# Substitutions in an antibody Fv against a DksA C4-type protein

The starting design was an antibody Fv set against the helices, strands and loops of a DksA C4-type domain-containing protein from Chloroflexota. The structures and binding outcomes described here all came from models, and none was measured.

Target sequence: MAIDRLPRAEARVTEGQREAIEEAMRIIVEEDRERGVDPFATFGCRRCGKQRQLIGSVDYEGIRLCNSCATRFEMARMTGKARSAAAFVGQTTNAH

Starting design: VH: EVQLQESGAELMKPGASVKISCKATGYFDRRGSWEWIKQRPGHSLEWIGEIAAFINQAYYNEKVKGKVTFTADASSNTAYMQLSSLTSEDSAVYYCARWGENKLYWGQGTTLTVSS VL: DIELTQSPATLSVTPGDSVSLSCRASQSVSEFLHWYQQKSHESPRLLIKYASELLSGIPSRFSGSGSGTDFTLSINSVETEDFGVYFCQQILDEPFTFGGGTKLDIK

A model of the two together, with the target as the first chain:
Amino acid sequence: MAIDRLPRAEARVTEGQREAIEEAMRIIVEEDRERGVDPFATFGCRRCGKQRQLIGSVDYEGIRLCNSCATRFEMARMTGKARSAAAFVGQTTNAH
Amino acid sequence: EVQLQESGAELMKPGASVKISCKATGYFDRRGSWEWIKQRPGHSLEWIGEIAAFINQAYYNEKVKGKVTFTADASSNTAYMQLSSLTSEDSAVYYCARWGENKLYWGQGTTLTVSS
Amino acid sequence: DIELTQSPATLSVTPGDSVSLSCRASQSVSEFLHWYQQKSHESPRLLIKYASELLSGIPSRFSGSGSGTDFTLSINSVETEDFGVYFCQQILDEPFTFGGGTKLDIK
């Protein structure tokens, strides 16, 4: 029952905007698999701090985020909660 | 290799509109954002904004609100910046830039001259 | 807007000298600062990302340090190809502002 999503950021995107972002994120995962990105390659995600699959990750001007964190960043940016990937990764000390 | 080729120099009159293009050739990941940067002669660089074409989102420097519009055409791998209601303050070199795989690529710059 | 102040405005040196260029931010930008080189009539080139990460292909005589508000670009043993203007840019908050630049001139 724990709610650990960021309610204000998500409450401001429309359902259509969320669906479009999530679809874009699924497409890049599929494209990475099809072009043969190593499914076991990992990297350190700058937001969550964990080793994550390179497949579906997004590089934001040198800040690489895993697919899940990139999805959350795009929603946060669309609502103004984070105006850059740098600001988004700096928010790891804030409530989730 | 990725290269960015901008449209050629433009001489425009005040009040007109212009559309500057930036075409990427070679392989690049569709996830990269297109950055637009202005430089007036003898001045520093000014960030105009960016477009993340893969999610159809554009973000602008507040100073250019209402003056600048970004678009992108995935089929031709080209980004565009349209400037409207030109004034002499718009005379500058305009660069596009794009992050690729751990590298920042730059167009050669488009010189825009606005004179009466 | 976050202001970036670069000093000195101009630095005249002889090839072989070592130099340090300063960039100071009006508020903390953590490590989210880039350094660029621009030679006359050329597009800028990114040298260093995130204060200290040297990009591939950039000579090792270039290095960056600092975090928060005070940043330094260092060039050990300047070569003739290094002359030009150097800019810092913060990428923490929109608009992603640049410093005014430091011109590195031959003495």

The binder's heavy and light chains were each numbered sequentially. Heavy Arg31, in CDR-H1, lay against target Ile28 and Val58 and formed a salt bridge with target Asp32. From CDR-H2, heavy Phe54 covered target Ala24 and Met25, while heavy Tyr59 rested on target Arg77. Heavy Trp99 and light Tyr50 met the target stretch from Glu61 to Ile63, and CDR-L3 ran along target Arg83 to Ala87.

## Heavy p.Ile55Leu and p.Asn102Tyr, light p.Asp93Phe

This variant came out behind the starting design in the prediction. Heavy Leu55 added target Ile21 to its contact with Glu74, but heavy Tyr102 found no stable partner. Light Phe93 gave up the aspartate's salt bridge to target Arg83, a plausible cost.

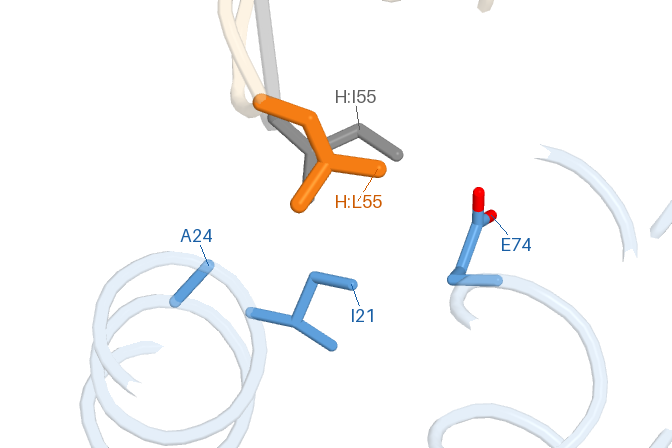
Heavy p.Ile55Leu beside target Ile21, Ala24 and Glu74, with the old side chain gray, the new one orange and the target's residues blue. Here and below, any dashes link polar atoms that lie close in one sampled model; a bond that most other predictions lack is treated as absent in the text.

## Heavy p.Arg31Tyr, light p.Tyr50Trp and p.Leu92Gly

Predicted binding was far weaker. Heavy Tyr31 still lay on target Ile28 and Val58 but, being uncharged, lost the salt bridge to Asp32. Light Gly92 had no side chain to cover target Ala86 and Ala87, while light Trp50 stayed against target Gly62 and Ile63.

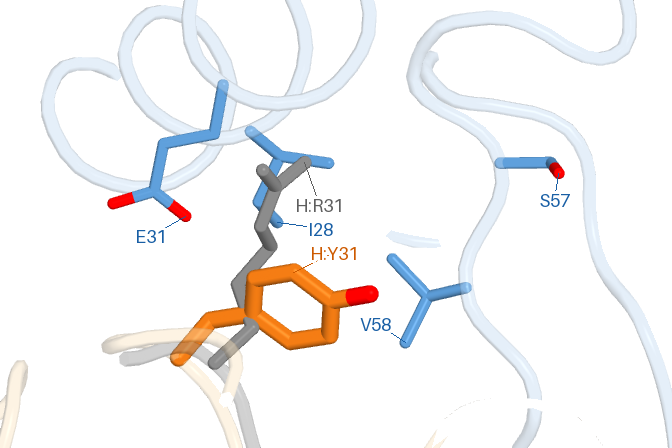
Heavy p.Arg31Tyr near target Ile28, Glu31, Ser57 and Val58, with the old binder laid onto the new pose.

## Heavy p.Phe54Asp and p.Trp99Arg, light p.Ile91Asn

The result was a large predicted loss. The variant could not be placed reliably, so its contacts were unknown. Putting charges where rings had covered target Ala24, Met25 and Glu61 may have removed essential packing.

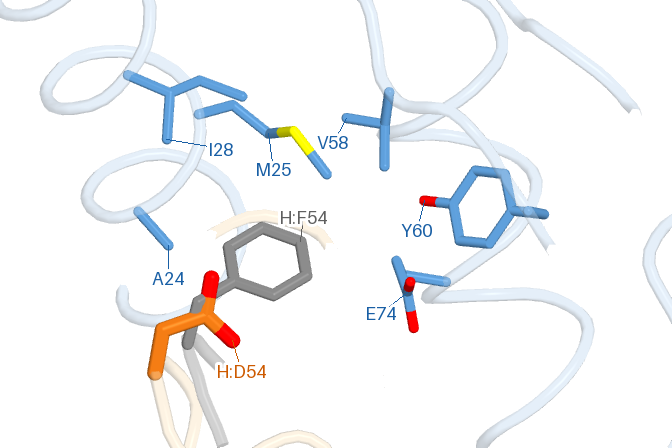
Heavy p.Phe54Asp near target Ala24, Met25 and Ile28, with the variant laid onto the earlier design's pose.

## Light p.Phe32Tyr, p.Leu92Ile and p.Asp93Glu

These substitutions underperformed in silico. Light Glu93 preserved the salt bridge to target Arg83. However, light Tyr32 lost target Val89, and light Ile92 no longer covered target Ala86 and Ala87, suggesting that this nonpolar patch was sensitive to shape.

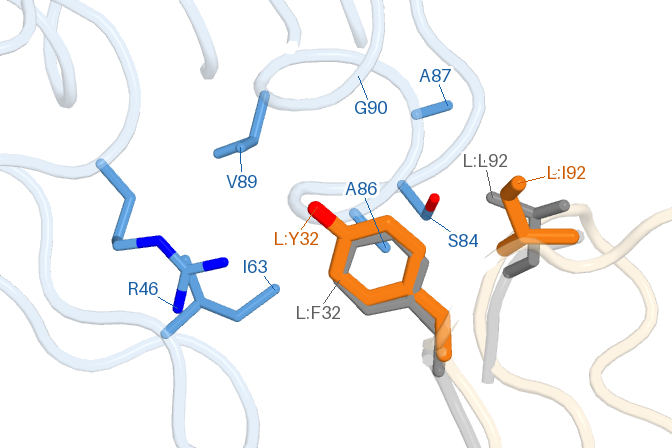
Light p.Phe32Tyr and p.Leu92Ile beside target Ile63, Ala86, Ala87 and Val89.

## Heavy p.Ser33Pro and p.Ala52Leu

The pair outperformed the starting design in silico and became the running best. Neither original residue had a stable contact. Heavy Pro33 now packed against target Tyr60, and heavy Leu52 grazed target Tyr60 and Glu74. Nonpolar side chains probably filled unused space around that ring.

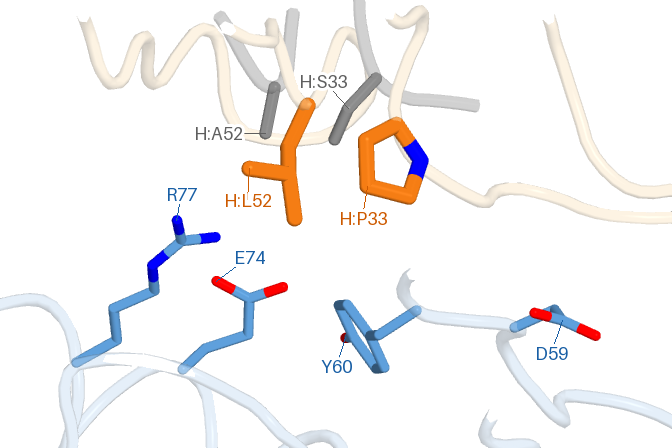
Heavy p.Ser33Pro and p.Ala52Leu near target Asp59, Tyr60, Glu74 and Arg77.

## Heavy p.Ile55Val and p.Tyr59Gly

Against the new running best, this was a predicted loss. The shorter heavy Val55 touched target Glu74 instead of Ile21. Heavy Gly59 removed the ring lying on target Arg77, and light Glu94 lost its salt bridge to that arginine.

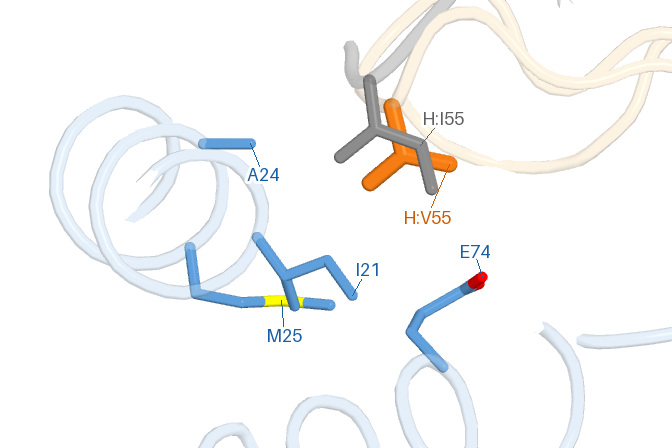
Heavy p.Ile55Val beside target Ile21, Ala24, Met25 and Glu74.

## Heavy p.Arg30Ser and p.Ile55Leu, light p.Glu94Leu

Predicted binding was stronger, and all three substitutions were carried forward. Heavy Arg30 had by then sat near target Arg64, so serine probably relieved a repulsion. Heavy Leu55 extended from target Ile21 to Ala24 and Glu74. Light Leu94 kept a backbone hydrogen bond to target Arg83 but gave up the salt bridge to Arg77, which heavy Tyr59 now hydrogen-bonded. Since p.Ile55Leu had also appeared in a losing variant, its own contribution remained uncertain.

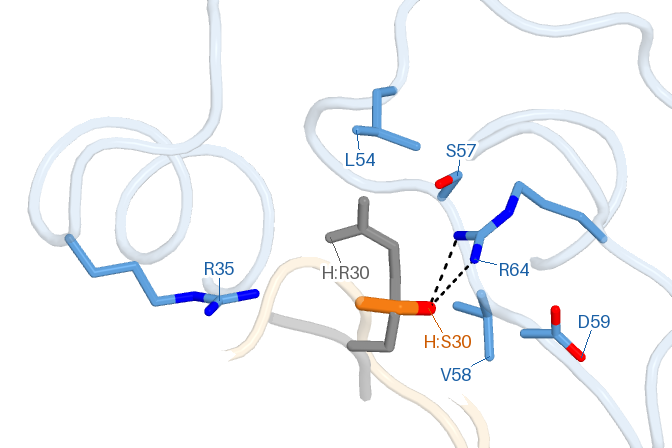
Heavy p.Arg30Ser near target Arg35, Leu54, Asp59 and Arg64.

## Heavy p.Trp99His, light p.Phe96Gln

This combination was predicted to diminish binding. The smaller heavy His99 lost target Asp59, and light Gln96 stopped packing on target Glu61 and Ser84. New hydrogen bonds to target Glu61 and the Gly62 backbone apparently did not replace the broad aromatic surfaces.

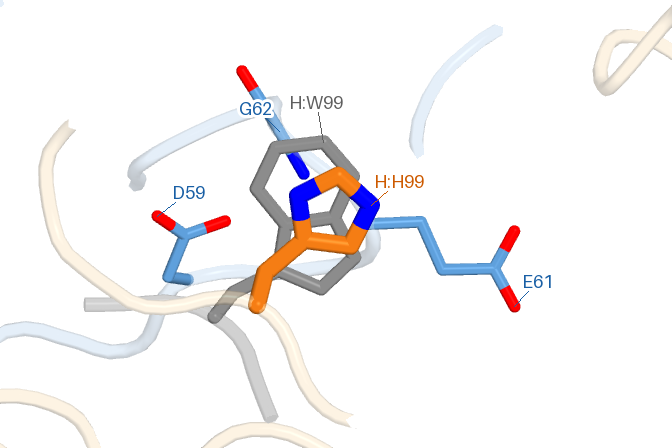
Heavy p.Trp99His beside target Asp59, Glu61 and Gly62.

## Heavy p.Arg31Tyr, p.Glu35Lys and p.Phe54Val

The variant came out far behind in the prediction and adopted a different pose. Heavy Tyr31 left target Ile28, Glu31 and Asp32 for Met78, and heavy Val54 touched only target Ala20 and Ala24. Heavy Glu35 had sat near the like-charged target Glu61, but the replacing lysine paired with target Glu23 instead.

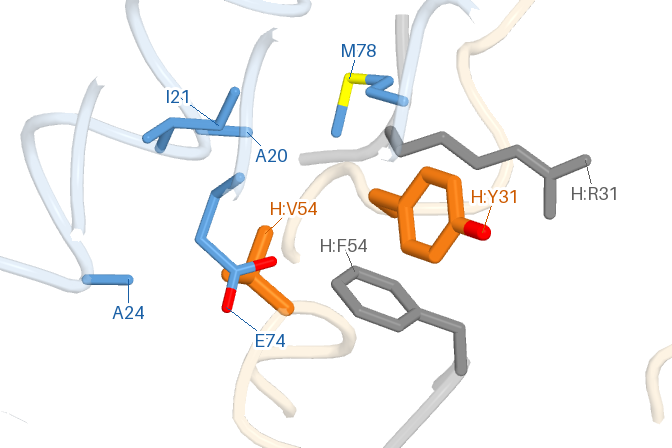
Heavy p.Arg31Tyr and p.Phe54Val near target Ala20, Ala24 and Met78, with the old binder laid onto the new pose.

## Heavy p.Arg31Ser, p.Tyr59Met and p.Gly100Ser

A large predicted loss followed. Heavy Ser31 lacked the reach and charge to bridge target Glu31 and Asp32. Heavy Met59 lost the tyrosine's hydrogen bond and packing with target Arg77, while heavy Ser100 remained peripheral.

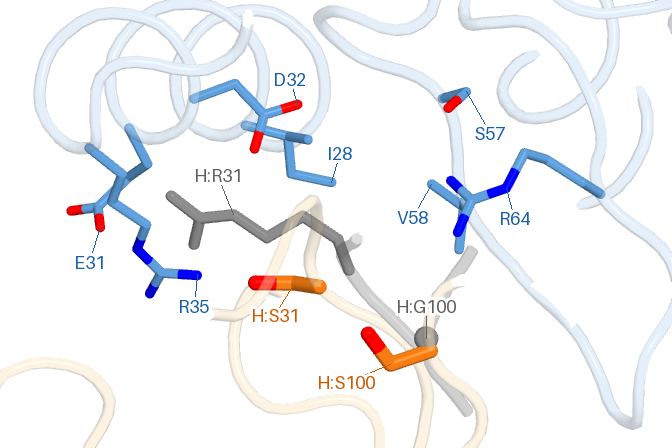
Heavy p.Arg31Ser and p.Gly100Ser near target Ile28, Glu31, Asp32 and Arg64.

## Heavy p.Arg31Ser, light p.Leu92Met

Together these were predicted to diminish binding greatly. The pose shifted, leaving heavy Ser31 without a stable partner and light Met92 away from target Ser84, Ala86 and Ala87. Every variant lacking heavy Arg31 had fared much worse, pointing to an anchoring role, although it was never replaced alone.

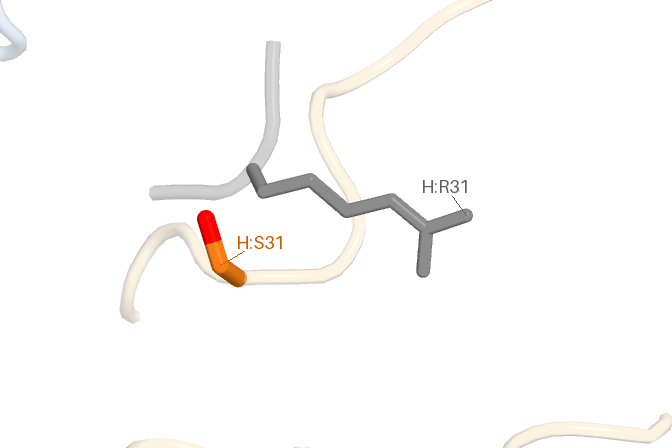
Heavy p.Arg31Ser with the old binder laid onto the new pose and no target residue near enough to draw.

## Heavy p.Gln57Phe, light p.Lys49Tyr and p.Tyr50Asp

Predicted binding was about unchanged, and the running best stayed. Light Asp50 traded the tyrosine's contacts with target Gly62 and Ile63 for a salt bridge to target Arg46. Heavy Phe57 gained packing on target Met78, and light Tyr49 made no stable contact. Gains and losses may have cancelled.

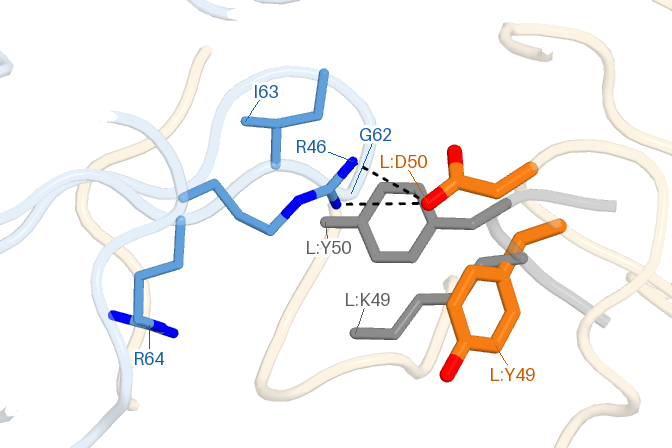
Light p.Tyr50Asp and p.Lys49Tyr near target Arg46, Gly62 and Ile63.

## Heavy p.Gly32Ser, p.Gln57Lys and p.Glu101Asn

This set came out ahead in the prediction and became the running best. Heavy Ser32 packed on target Asp59, and neighboring heavy Arg31 gained a backbone hydrogen bond with target Ser57 and packing on Val58. Heavy Lys57 only brushed target Met78, while heavy Asn101 withdrew from target Leu54 and Arg64. A better-seated CDR-H1 was a possible explanation.

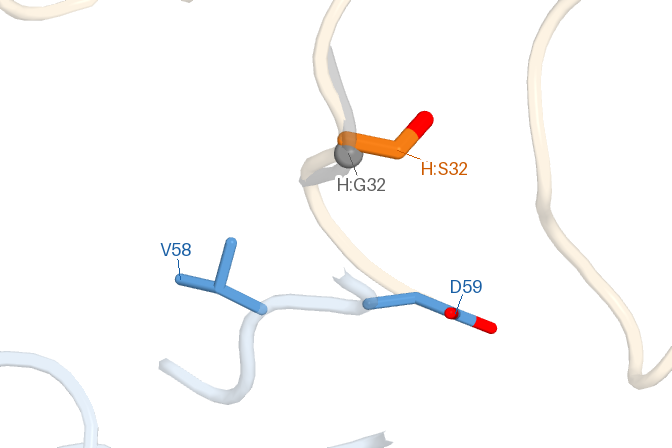
Heavy p.Gly32Ser beside target Val58 and Asp59.

## Heavy p.Ser30Pro and p.Lys57Val, light p.Ser52Thr

The variant underperformed by a wide margin in silico. None of the replaced residues had made firm contacts, yet the pose shifted, and heavy Tyr27, Phe28 and Asp29 lost their respective contacts with target Val37, Arg35 and Leu54. Proline's restricted backbone may have distorted CDR-H1 at this position.

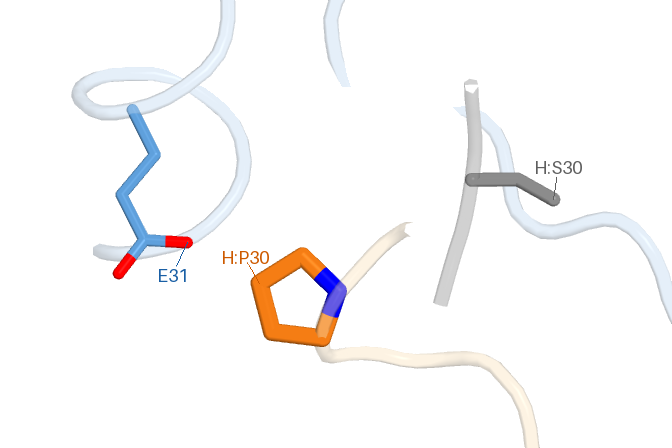
Heavy p.Ser30Pro near target Glu31, with the old binder laid onto the new pose.

## Heavy p.Tyr27Asp, p.Ser32Leu and p.Phe54Leu

Predicted binding was weaker, despite a new salt bridge from heavy Asp27 to target Arg35. Heavy Leu54 picked up target Ile27 but lost Met25 and Val58. The bulkier heavy Leu32 only grazed target Asp59, and heavy Asp29 lost its salt bridge to target Arg64.

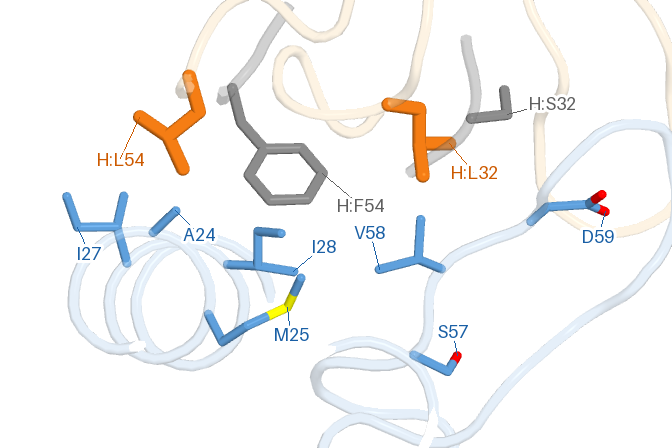
Heavy p.Phe54Leu and p.Ser32Leu near target Ala24, Met25, Ile28, Val58 and Asp59.

## Heavy p.Pro33Leu, light p.Tyr50Phe

The prediction was essentially level, and neither substitution was kept. Heavy Leu33 packed on target Tyr60, which the proline by then only grazed. Light Phe50 retained packing on target Arg46, Gly62 and Ile63 without the tyrosine's hydrogen bonds, suggesting that these were dispensable or offset.

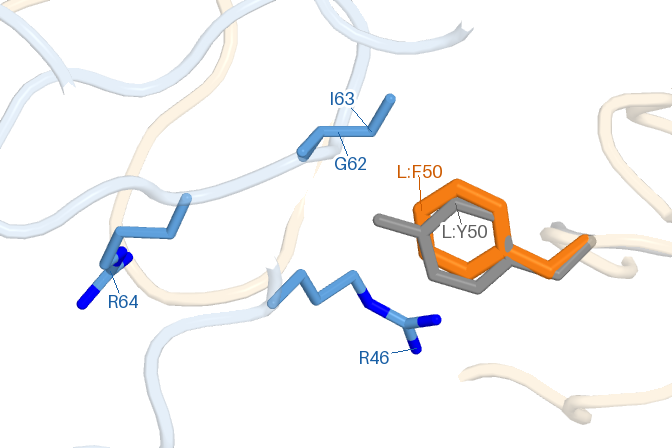
Light p.Tyr50Phe beside target Arg46, Gly62 and Ile63.

## Heavy p.Phe28Tyr, p.Ser32Val and p.Tyr59Trp

These substitutions brought a large predicted loss. Heavy Tyr28 kept its backbone hydrogen bond to target Arg35, but heavy Trp59 lay on target Arg77 without hydrogen-bonding it. Heavy Val32 loosened from target Asp59 and, as with leucine there, the backbone bond between heavy Arg31 and target Ser57 disappeared.

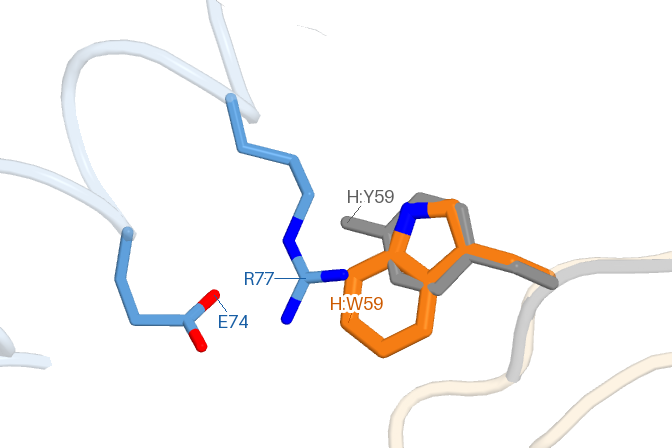
Heavy p.Tyr59Trp beside target Glu74 and Arg77.

## The overall best and what the predictions favored

The best design carried heavy p.Arg30Ser, p.Gly32Ser, p.Ser33Pro, p.Ala52Leu, p.Ile55Leu, p.Gln57Lys and p.Glu101Asn, with light p.Glu94Leu. It came out far ahead of the start in the prediction, with a confidently modelled interface.

Final design: VH: EVQLQESGAELMKPGASVKISCKATGYFDSRSPWEWIKQRPGHSLEWIGEILAFLNKAYYNEKVKGKVTFTADASSNTAYMQLSSLTSEDSAVYYCARWGNNKLYWGQGTTLTVSS VL: DIELTQSPATLSVTPGDSVSLSCRASQSVSEFLHWYQQKSHESPRLLIKYASELLSGIPSRFSGSGSGTDFTLSINSVETEDFGVYFCQQILDLPFTFGGGTKLDIK

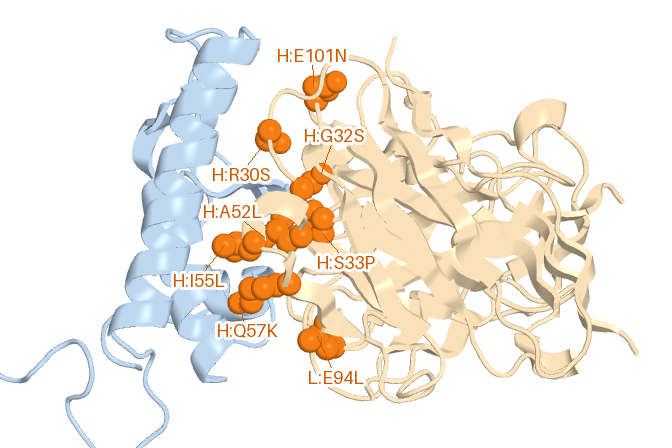
The whole final complex, with the target pale blue, the binder pale orange and side chains that differ from the start as orange spheres.

Because substitutions came in groups, each position's role was an inference. The predictions favored arginine at heavy 31, reaching across target Ile28 and Val58 to the acidic Glu31 and Asp32, with small serines on either side. The target's helical patch from Ile21 to Ile28 suited phenylalanine at heavy 54 and leucine at heavy 55, and target Tyr60 suited nonpolar residues at heavy 33 and 52.

Target Arg77 favored tyrosine at heavy 59, which offered both a ring and a hydroxyl. Target Glu61 favored large aromatics at heavy 99 and light 96. Target Ala86 and Ala87 suited leucine at light 92, and target Arg83 an acid at light 93. Light 50 was more permissive, with phenylalanine or aspartate appearing in level variants.

The changes to avoid, by these predictions, were removing heavy Arg31, shrinking or charging the aromatics at heavy 54 and 99, and placing proline at heavy 30 or a branched side chain at heavy 32. A new salt bridge or hydrogen bond did not reliably make up for lost packing.